# Editing an antibody Fv against UPF0102 protein UY78_C0012G0010

The target is the bacterial UPF0102 protein UY78_C0012G0010: MPSPKRQIGDLGEGVACKYLETKGFRILERNYLRKWGEIDIVAEKAKTLYFVEVKTVSREPREMAASPISRGEPGSGHRPEENVHYRKVQRLRRAIQTYILDRKIKDSQEWQFDIVCVYLDEANKKAKVEVLENIIL

The starting design, numbered sequentially along its heavy (H:) and light (L:) chains: VH: QITLKESGPTLVKPTQTLTLTCTVSGFSVSYHEVNWIRQPPGKALEWLGVIYSNDYKYYNAAFMSRLTITKDNSKNQVVLTMNNMDPVDTATYYCARVSQKILVGGFAYWGQGTLVTVSS VL: DIQMTQSPSSLSASVGDRVTITCKASQDIEDLLAWYQQKPGKAPKLLIYDASRRFTGVPDRFSGSGYGTDFTFTISSLQPEDIATYFCQQSYDIPWTFGQGTKLEIK

Here is the predicted structure of the unmutated complex.
Amino acid sequence: MPSPKRQIGDLGEGVACKYLETKGFRILERNYLRKWGEIDIVAEKAKTLYFVEVKTVSREPREMAASPISRGEPGSGHRPEENVHYRKVQRLRRAIQTYILDRKIKDSQEWQFDIVCVYLDEANKKAKVEVLENIIL
Amino acid sequence: QITLKESGPTLVKPTQTLTLTCTVSGFSVSYHEVNWIRQPPGKALEWLGVIYSNDYKYYNAAFMSRLTITKDNSKNQVVLTMNNMDPVDTATYYCARVSQKILVGGFAYWGQGTLVTVSS
Amino acid sequence: DIQMTQSPSSLSASVGDRVTITCKASQDIEDLLAWYQQKPGKAPKLLIYDASRRFTGVPDRFSGSGYGTDFTFTISSLQPEDIATYFCQQSYDIPWTFGQGTKLEIK
Repeated sequence: MPSPKRQIGDLGEGVACKYLETKGFRILERNYLRKWGEIDIVAEKAKTLYFVEVKTVSREPREMAASPISRGEPGSGHRPEENVHYRKVQRLRRAIQTYILDRKIKDSQEWQFDIVCVYLDEANKKAKVEVLENIIL
Repeated sequence: QITLKESGPTLVKPTQTLTLTCTVSGFSVSYHEVNWIRQPPGKALEWLGVIYSNDYKYYNAAFMSRLTITKDNSKNQVVLTMNNMDPVDTATYYCARVSQKILVGGFAYWGQGTLVTVSS
Repeated sequence: DIQMTQSPSSLSASVGDRVTITCKASQDIEDLLAWYQQKPGKAPKLLIYDASRRFTGVPDRFSGSGYGTDFTFTISSLQPEDIATYFCQQSYDIPWTFGQGTKLEIK
């Protein structure tokens, strides 16, 4: 039996998949998991692959929190703490690379990485979805 | 066809600043990273740094104090600036890019390189 | 920095020979290891990435293996055009570092 936190995450991912389908995406895979990283959703629209991370918040939406991967401002590159950000991003890059190789995706295939934020209002059984499109890794 | 080409001065005097430009075609620096690597004559390659499409930059600590990498998306160019050049910095300088399938390593595309000599 | 120690530093072999070059990382780099071929005056050419995967267009005689710290590059049947320097590169952590290379010559 999944934990309450896991159940909220599963609900948010289901909402994200439904939202994407209403926007014309085809869901190819969910929960592509490797030891070093995970891709929540892989989808396709208009000959472009979408690697999607789902962030679920179970209360009223506020200004969306920065993704650890994408929301920080770029530094000058001259500070040691910037290596922590590098490693976080590299885990995601490696997961995407593994998917591309495992599924024999052509070199010419366009793809992008998106973050889908799902704001759940469980009391009113409503959800709000915001998308951060084309997060450059 | 993906190409990268380095351009800039081939002779620099000690203490001067080196500026090299990598001009790319077949892809956009708005969507792909560019690395700078150098090779002193007869020696191993040295990775200098990278600028990612989102302007994140990472430098080799050995060069960090005098190295800056910038880019111009509209010109599809990446610029290396290295201050306080010394004769030991004599090397062939390359710009390079990973393939889309090799997001974490493996430089699939290289420029032809440009030899920069640092001497009095 | 992660040190990449390559051996041998030079190697002579005959056409048709099996050639083996090794690369050792100073720490665990998983499989994030590439192999390159470089001919004099030319940019490096990527042969192998992720320790064992051939890059597009690379002949089948080139292969790689390894995980962790110990890696092997093999040419199964040496050809005259394989005269070059070969070297490894780790991409586990910055700075990305290269082996010193192995100069391969034909007898």

All structures and outcomes here are computed predictions, not laboratory measurements.

## Candidate 1

Does L:R53Y cost any predicted binding?

Prediction: Yes, binding weakens. L:Arg53 in CDR-L2 lies against target Leu101 (target residues carry no prefix). With tyrosine the complex cannot be modelled reliably, so the cause is unclear. The start remains the working design.

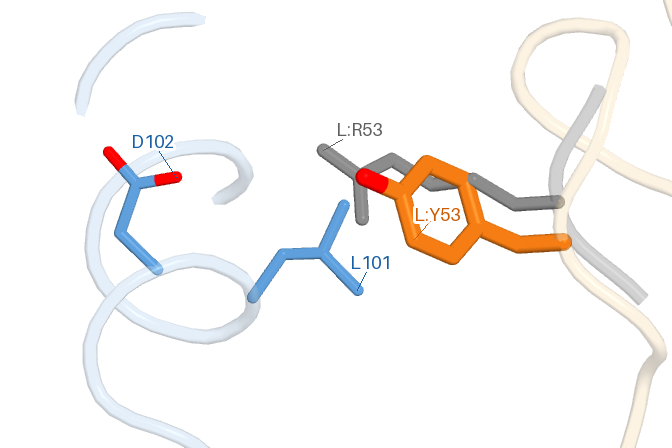
L:R53Y near target Leu101 and Asp102, with the old side chain gray, the new orange and target residues blue. Here and below, any dashes link polar atoms that lie close in one sampled model; the description keeps to bonds found in a majority of the models.

## Candidate 2

What is the expected binding outcome of H:N54D, H:Q100L and H:K101E?

Prediction: A reduction. Originally H:Asn54 hydrogen-bonds to the Ile136 backbone, H:Gln100 grazes the target, and H:Lys101 forms a salt bridge with Asp107. Glutamate may repel that aspartate, but no dependable pose emerges and no edit is isolated.

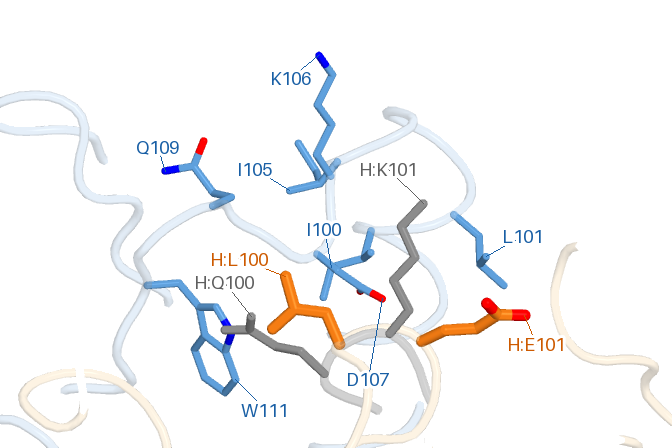
H:Q100L and H:K101E near target Leu101, Asp107 and Trp111.

## Candidate 3

Are H:K101I and L:I94F together positive, negative or null for predicted affinity?

Prediction: Negative, most likely. H:Lys101 contacts Leu101 and Asp107, while L:Ile94 meets Asn83 and Tyr86. Isoleucine cannot keep the salt bridge, but the new pose is uncertain and the bulkier phenylalanine could also matter.

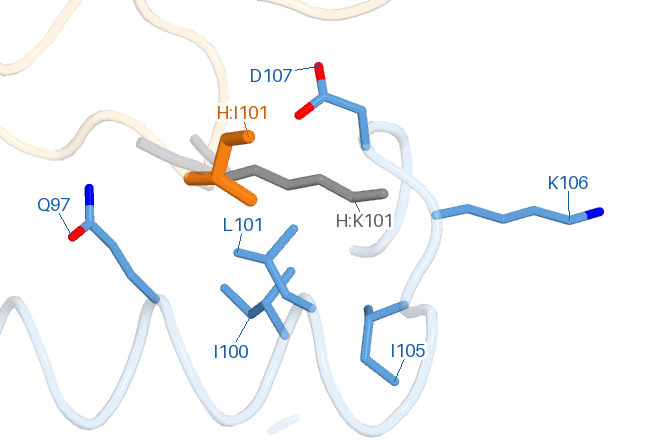
H:K101I near target Leu101 and Asp107.

## Candidate 4

Up, down or flat: how does L:W96L affect modelled binding?

Prediction: Flat. L:Trp96 in CDR-L3 hydrogen-bonds to Tyr86, which leucine only brushes. That bond seems dispensable, or is offset by changes such as a new salt bridge from H:Glu33 to Arg93. The working design stays.

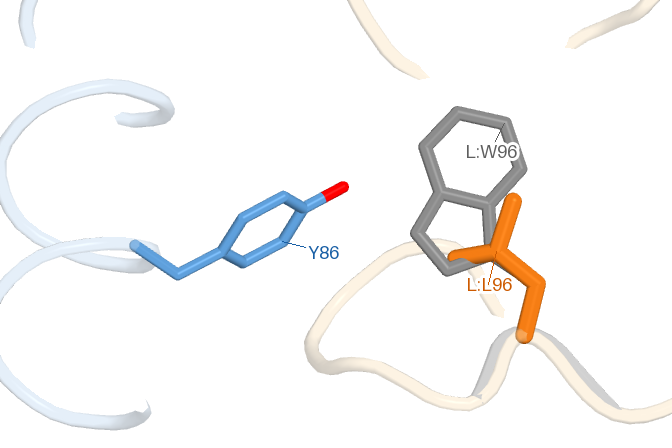
L:W96L beside target Tyr86, with the old binder overlaid on the new pose.

## Candidate 5

Do H:Q100L and L:L32Y cost any predicted binding?

Prediction: No, they gain binding. Where glutamine made only glancing contact, H:Leu100 in CDR-H3 nestles against Ile100, Asp107 and Trp111, and its backbone hydrogen-bonds to Asp107. L:Tyr32 in CDR-L1 keeps the Arg94 contact and adds Gln90.

The pose shifts, bringing H:Tyr31 onto Thr48 and Glu110 while H:Asn54 loses its bond to Ile136. Leucine plausibly suits the nonpolar Ile100 and Trp111, though either edit could drive the gain. Both enter the working design.

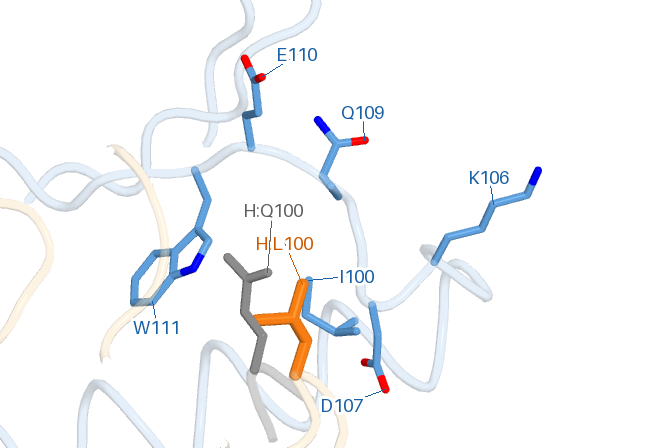
H:Q100L near target Ile100, Asp107 and Trp111.

## Candidate 6

What is the expected binding outcome of H:V104I?

Prediction: A large reduction. H:Val104 rests against helical Arg93 and Arg94, and its backbone bonds to Gln97. Isoleucine keeps only Arg93. Elsewhere H:Tyr31 leaves Trp111 and H:Glu33 loses its salt bridge, suggesting that the larger branched side chain unsettles the fit.

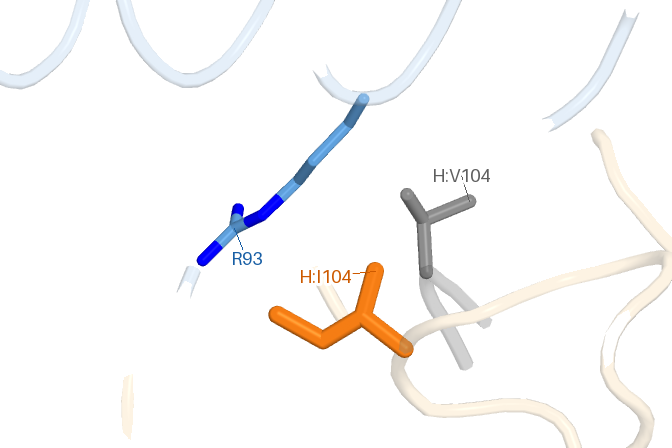
H:V104I beside target Arg93, with the old binder overlaid on the new pose.

## Candidate 7

Is L:Y32W positive, negative or null for predicted affinity?

Prediction: Null, most likely. Tryptophan covers Gln90 and Arg94 as tyrosine does, so either ring appears to serve, although H:Val104 loses its contacts with Arg94 and Gln97. The working design keeps tyrosine.

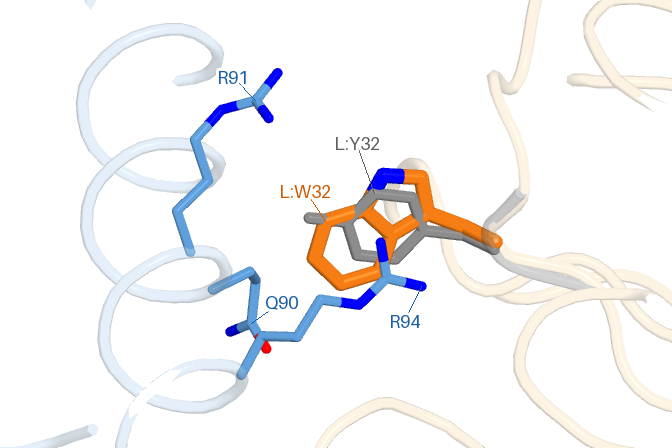
L:Y32W near target Gln90 and Arg94, with the old binder overlaid on the new pose.

## Candidate 8

Up, down or flat: how do H:Y31R and H:K101Q affect modelled binding?

Prediction: Down. In CDR-H1, H:Arg31 trades tyrosine's contacts with Thr48 and Trp111 for a salt bridge to Glu110 and a hydrogen bond to Gln112. Neutral H:Gln101 still meets Leu101 but loses the Asp107 salt bridge. The new polar contacts apparently do not repay these losses.

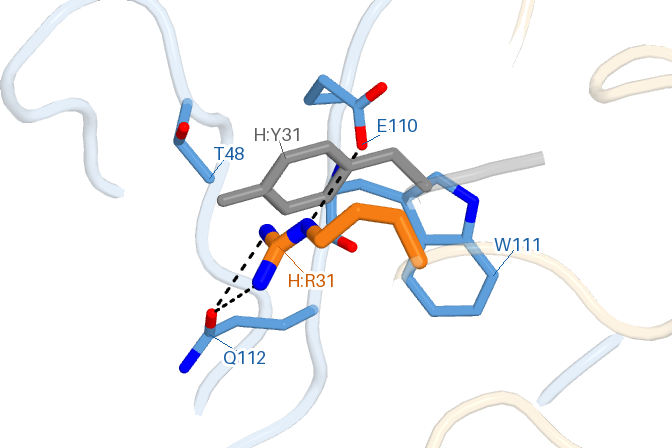
H:Y31R near target Thr48, Glu110, Trp111 and Gln112.

## Candidate 9

Do H:Y58K, H:L103F and H:V104Q cost any predicted binding?

Prediction: No, binding improves. H:Lys58 in CDR-H2 reaches Pro74, whereas tyrosine only skimmed Tyr86. H:Phe103 retains leucine's packing against Arg93, Ile96 and Trp111, and H:Gln104 hydrogen-bonds to Arg93 in place of valine's packing. Both positions lose backbone bonds to Gln97, while H:Arg97 gains a salt bridge to Asp107.

An aromatic ring may fill the nonpolar patch better, and an amide can accept arginine's hydrogen bonds, but the contributions cannot be separated. All three edits join the working design.

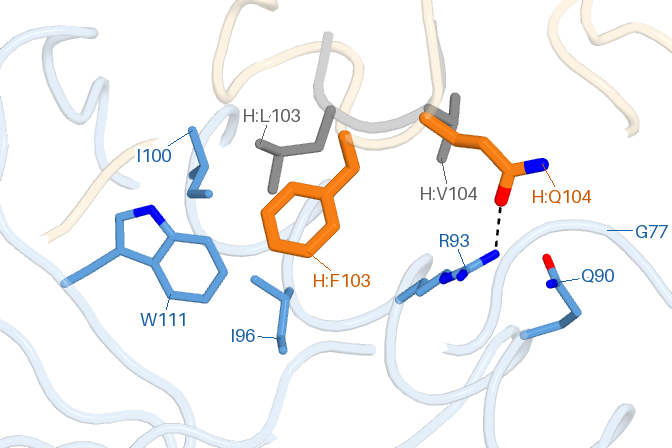
H:L103F and H:V104Q near target Arg93, Ile96 and Trp111, with the old binder overlaid on the new pose.

## Candidate 10

What is the expected binding outcome of H:Y31E and L:E30D?

Prediction: A large reduction. H:Tyr31 lies on Thr48 and Glu110, while L:Glu30 scarcely reaches Tyr86. Replacing the ring with an acid beside Glu110 could cause repulsion, though without a trustworthy pose this remains conjecture.

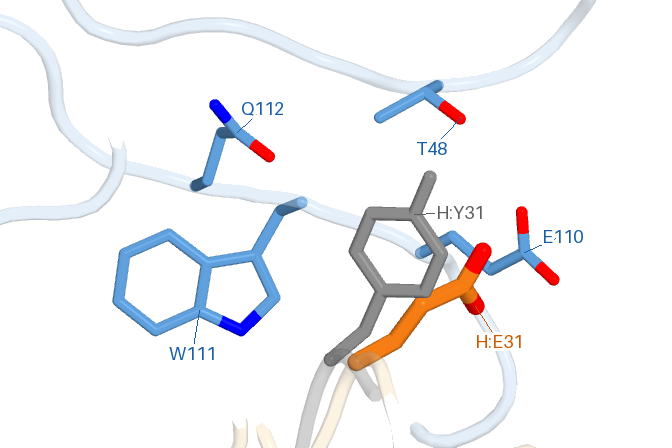
H:Y31E near target Thr48 and Glu110, with the variant overlaid on the earlier pose.

## Candidate 11

Is H:L100N positive, negative or null for predicted affinity?

Prediction: Strongly negative, most likely. Asparagine is close to leucine in size but polar, and probably suits Ile100 and Trp111 poorly. No reliable pose results, yet this lone edit argues that nonpolar packing matters here.

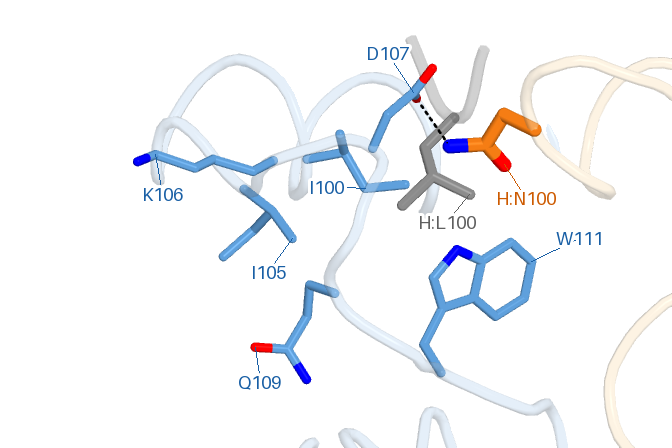
H:L100N near target Ile100, Asp107 and Trp111.

## Candidate 12

Up, down or flat: how do H:Y31R and H:K101S affect modelled binding?

Prediction: Sharply down. H:Arg31 again leaves Thr48 and bonds to Glu110 and Gln112. H:Ser101 holds none of lysine's contacts with Gln97, Leu101 and Asp107, and H:Arg97 also loses its salt bridge. A short, neutral serine is probably a poor substitute, though the arginine may share responsibility.

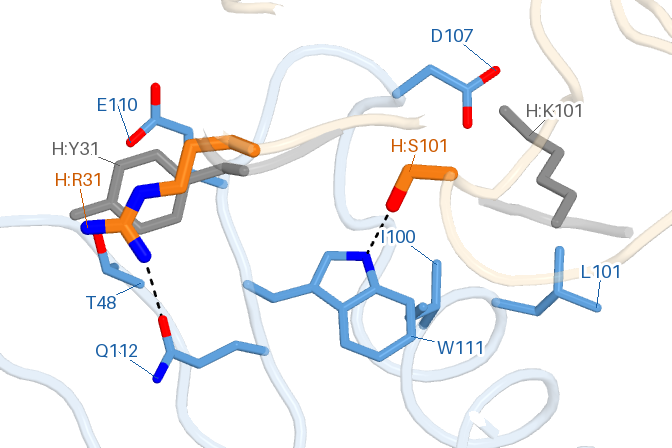
H:Y31R and H:K101S near target Leu101, Asp107, Glu110 and Gln112.

## Candidate 13

Do H:G26L, H:I102Q and H:Q104E cost any predicted binding?

Prediction: Yes, a great deal. H:Leu26 and H:Gln102 graze Ser108 and Gln97 respectively, like their predecessors, and H:Glu104 turns the Arg93 hydrogen bond into a salt bridge. These contacts do not explain the loss. Burying a charge or sacrificing glycine's flexibility might contribute.

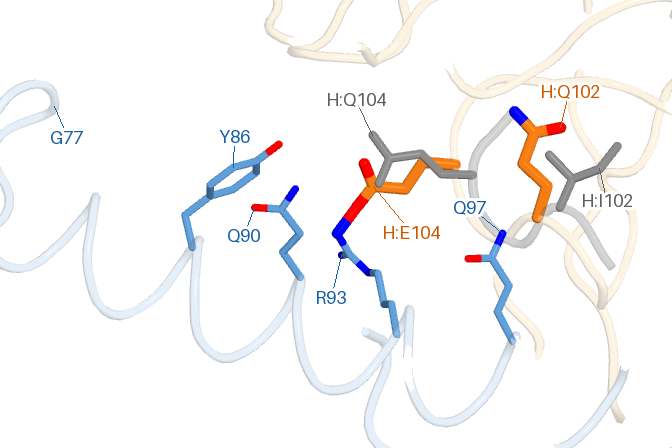
H:Q104E and H:I102Q near target Arg93 and Gln97.

## Candidate 14

What is the expected binding outcome of H:S28N?

Prediction: No meaningful shift. H:Asn28 in CDR-H1 hydrogen-bonds to Glu110, which serine hardly reaches. The bond may merely replace one to water. The edit is not kept.

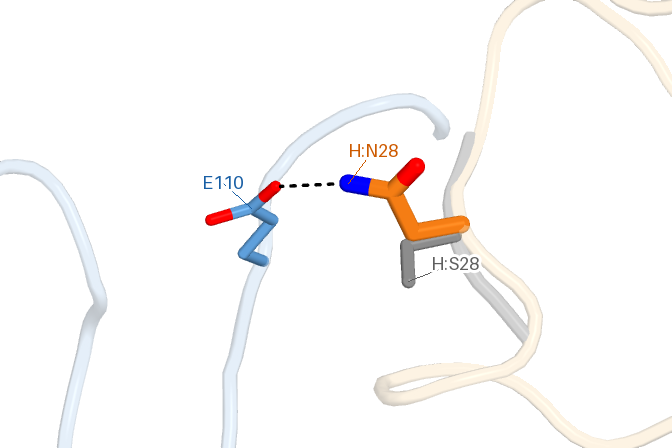
H:S28N beside target Glu110.

## Candidate 15

Is H:I102S positive, negative or null for predicted affinity?

Prediction: Positive, most likely. Both residues only brush Gln97, so the effect looks indirect. H:Phe103 now presses against Gln97 and L:Tyr32 hydrogen-bonds to Arg94, although H:Arg97 loses its salt bridge. A small polar residue may let CDR-H3 settle better. The working design takes the serine.

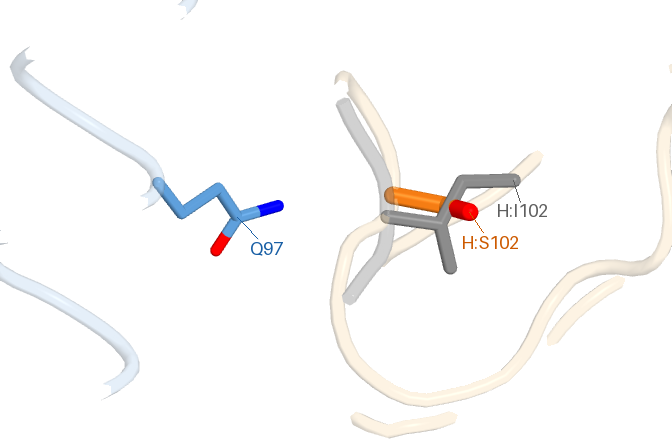
H:I102S beside target Gln97.

## Candidate 16

Up, down or flat: how do L:D50V, L:R53Y and L:Y92F affect modelled binding?

Prediction: Down. Valine cannot make the hydrogen bond from L:Asp50 to Gln97, while the other two positions have only marginal contacts before and after. H:Lys101 also loses its salt bridge, and H:Phe103 leaves Ile100. These losses plausibly add up, and none of the edits is kept.

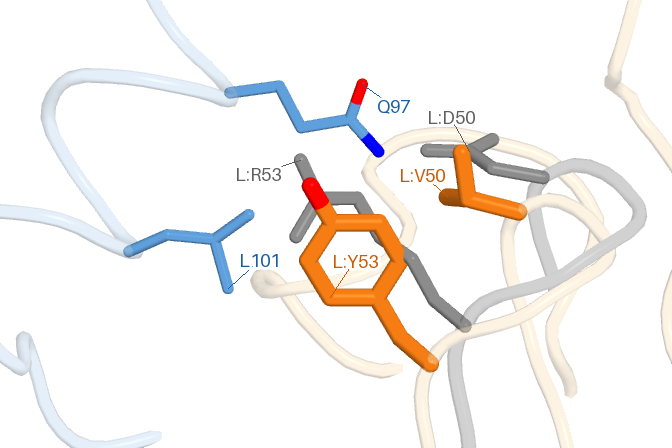
L:D50V and L:R53Y near target Gln97 and Leu101.

## What this target wants

The best design is candidate 15: VH: QITLKESGPTLVKPTQTLTLTCTVSGFSVSYHEVNWIRQPPGKALEWLGVIYSNDYKKYNAAFMSRLTITKDNSKNQVVLTMNNMDPVDTATYYCARVSLKSFQGGFAYWGQGTLVTVSS VL: DIQMTQSPSSLSASVGDRVTITCKASQDIEDYLAWYQQKPGKAPKLLIYDASRRFTGVPDRFSGSGYGTDFTFTISSLQPEDIATYFCQQSYDIPWTFGQGTKLEIK

It carries H:Y58K, H:Q100L, H:I102S, H:L103F, H:V104Q and L:L32Y. Its interface is confidently modelled, and it is predicted to bind far better than the start.

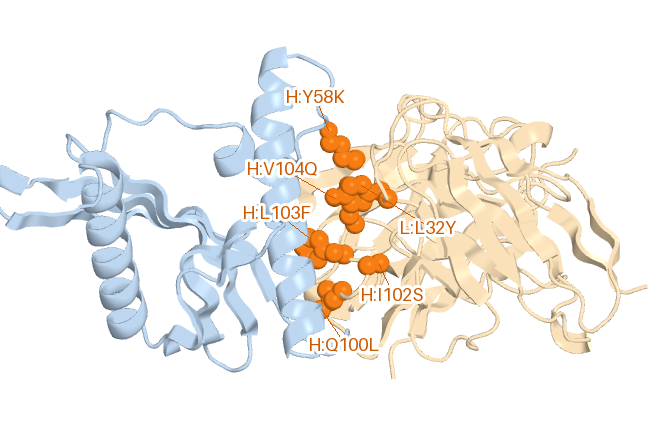
The final complex, with the target pale blue, the binder pale orange and side chains that differ from the start as orange spheres.

The predictions favor an interface built around CDR-H3, with nonpolar H:Leu100 and H:Phe103 covering the patch formed by Ile96, Ile100 and Trp111. Beside them, the long, positive H:Lys101 spans Leu101 and pairs with Asp107, H:Ser102 stays small, and neutral H:Gln104 bonds to Arg93.

Around this core, they favor aromatic rings: H:Tyr31 against Thr48 and Glu110, and L:Tyr32 against Gln90 and Arg94. Light-chain acids complete the modelled site, with L:Glu30 and L:Asp31 pairing with Arg94 and L:Asp50 bonding to Gln97.

The clearest edits to avoid are H:L100N and H:V104I, each strongly unfavorable alone, followed by L:R53Y. Every candidate replacing H:Lys101 or H:Tyr31 also fares worse, though always alongside other edits. An extra hydrogen bond or salt bridge does not by itself ensure better predicted binding.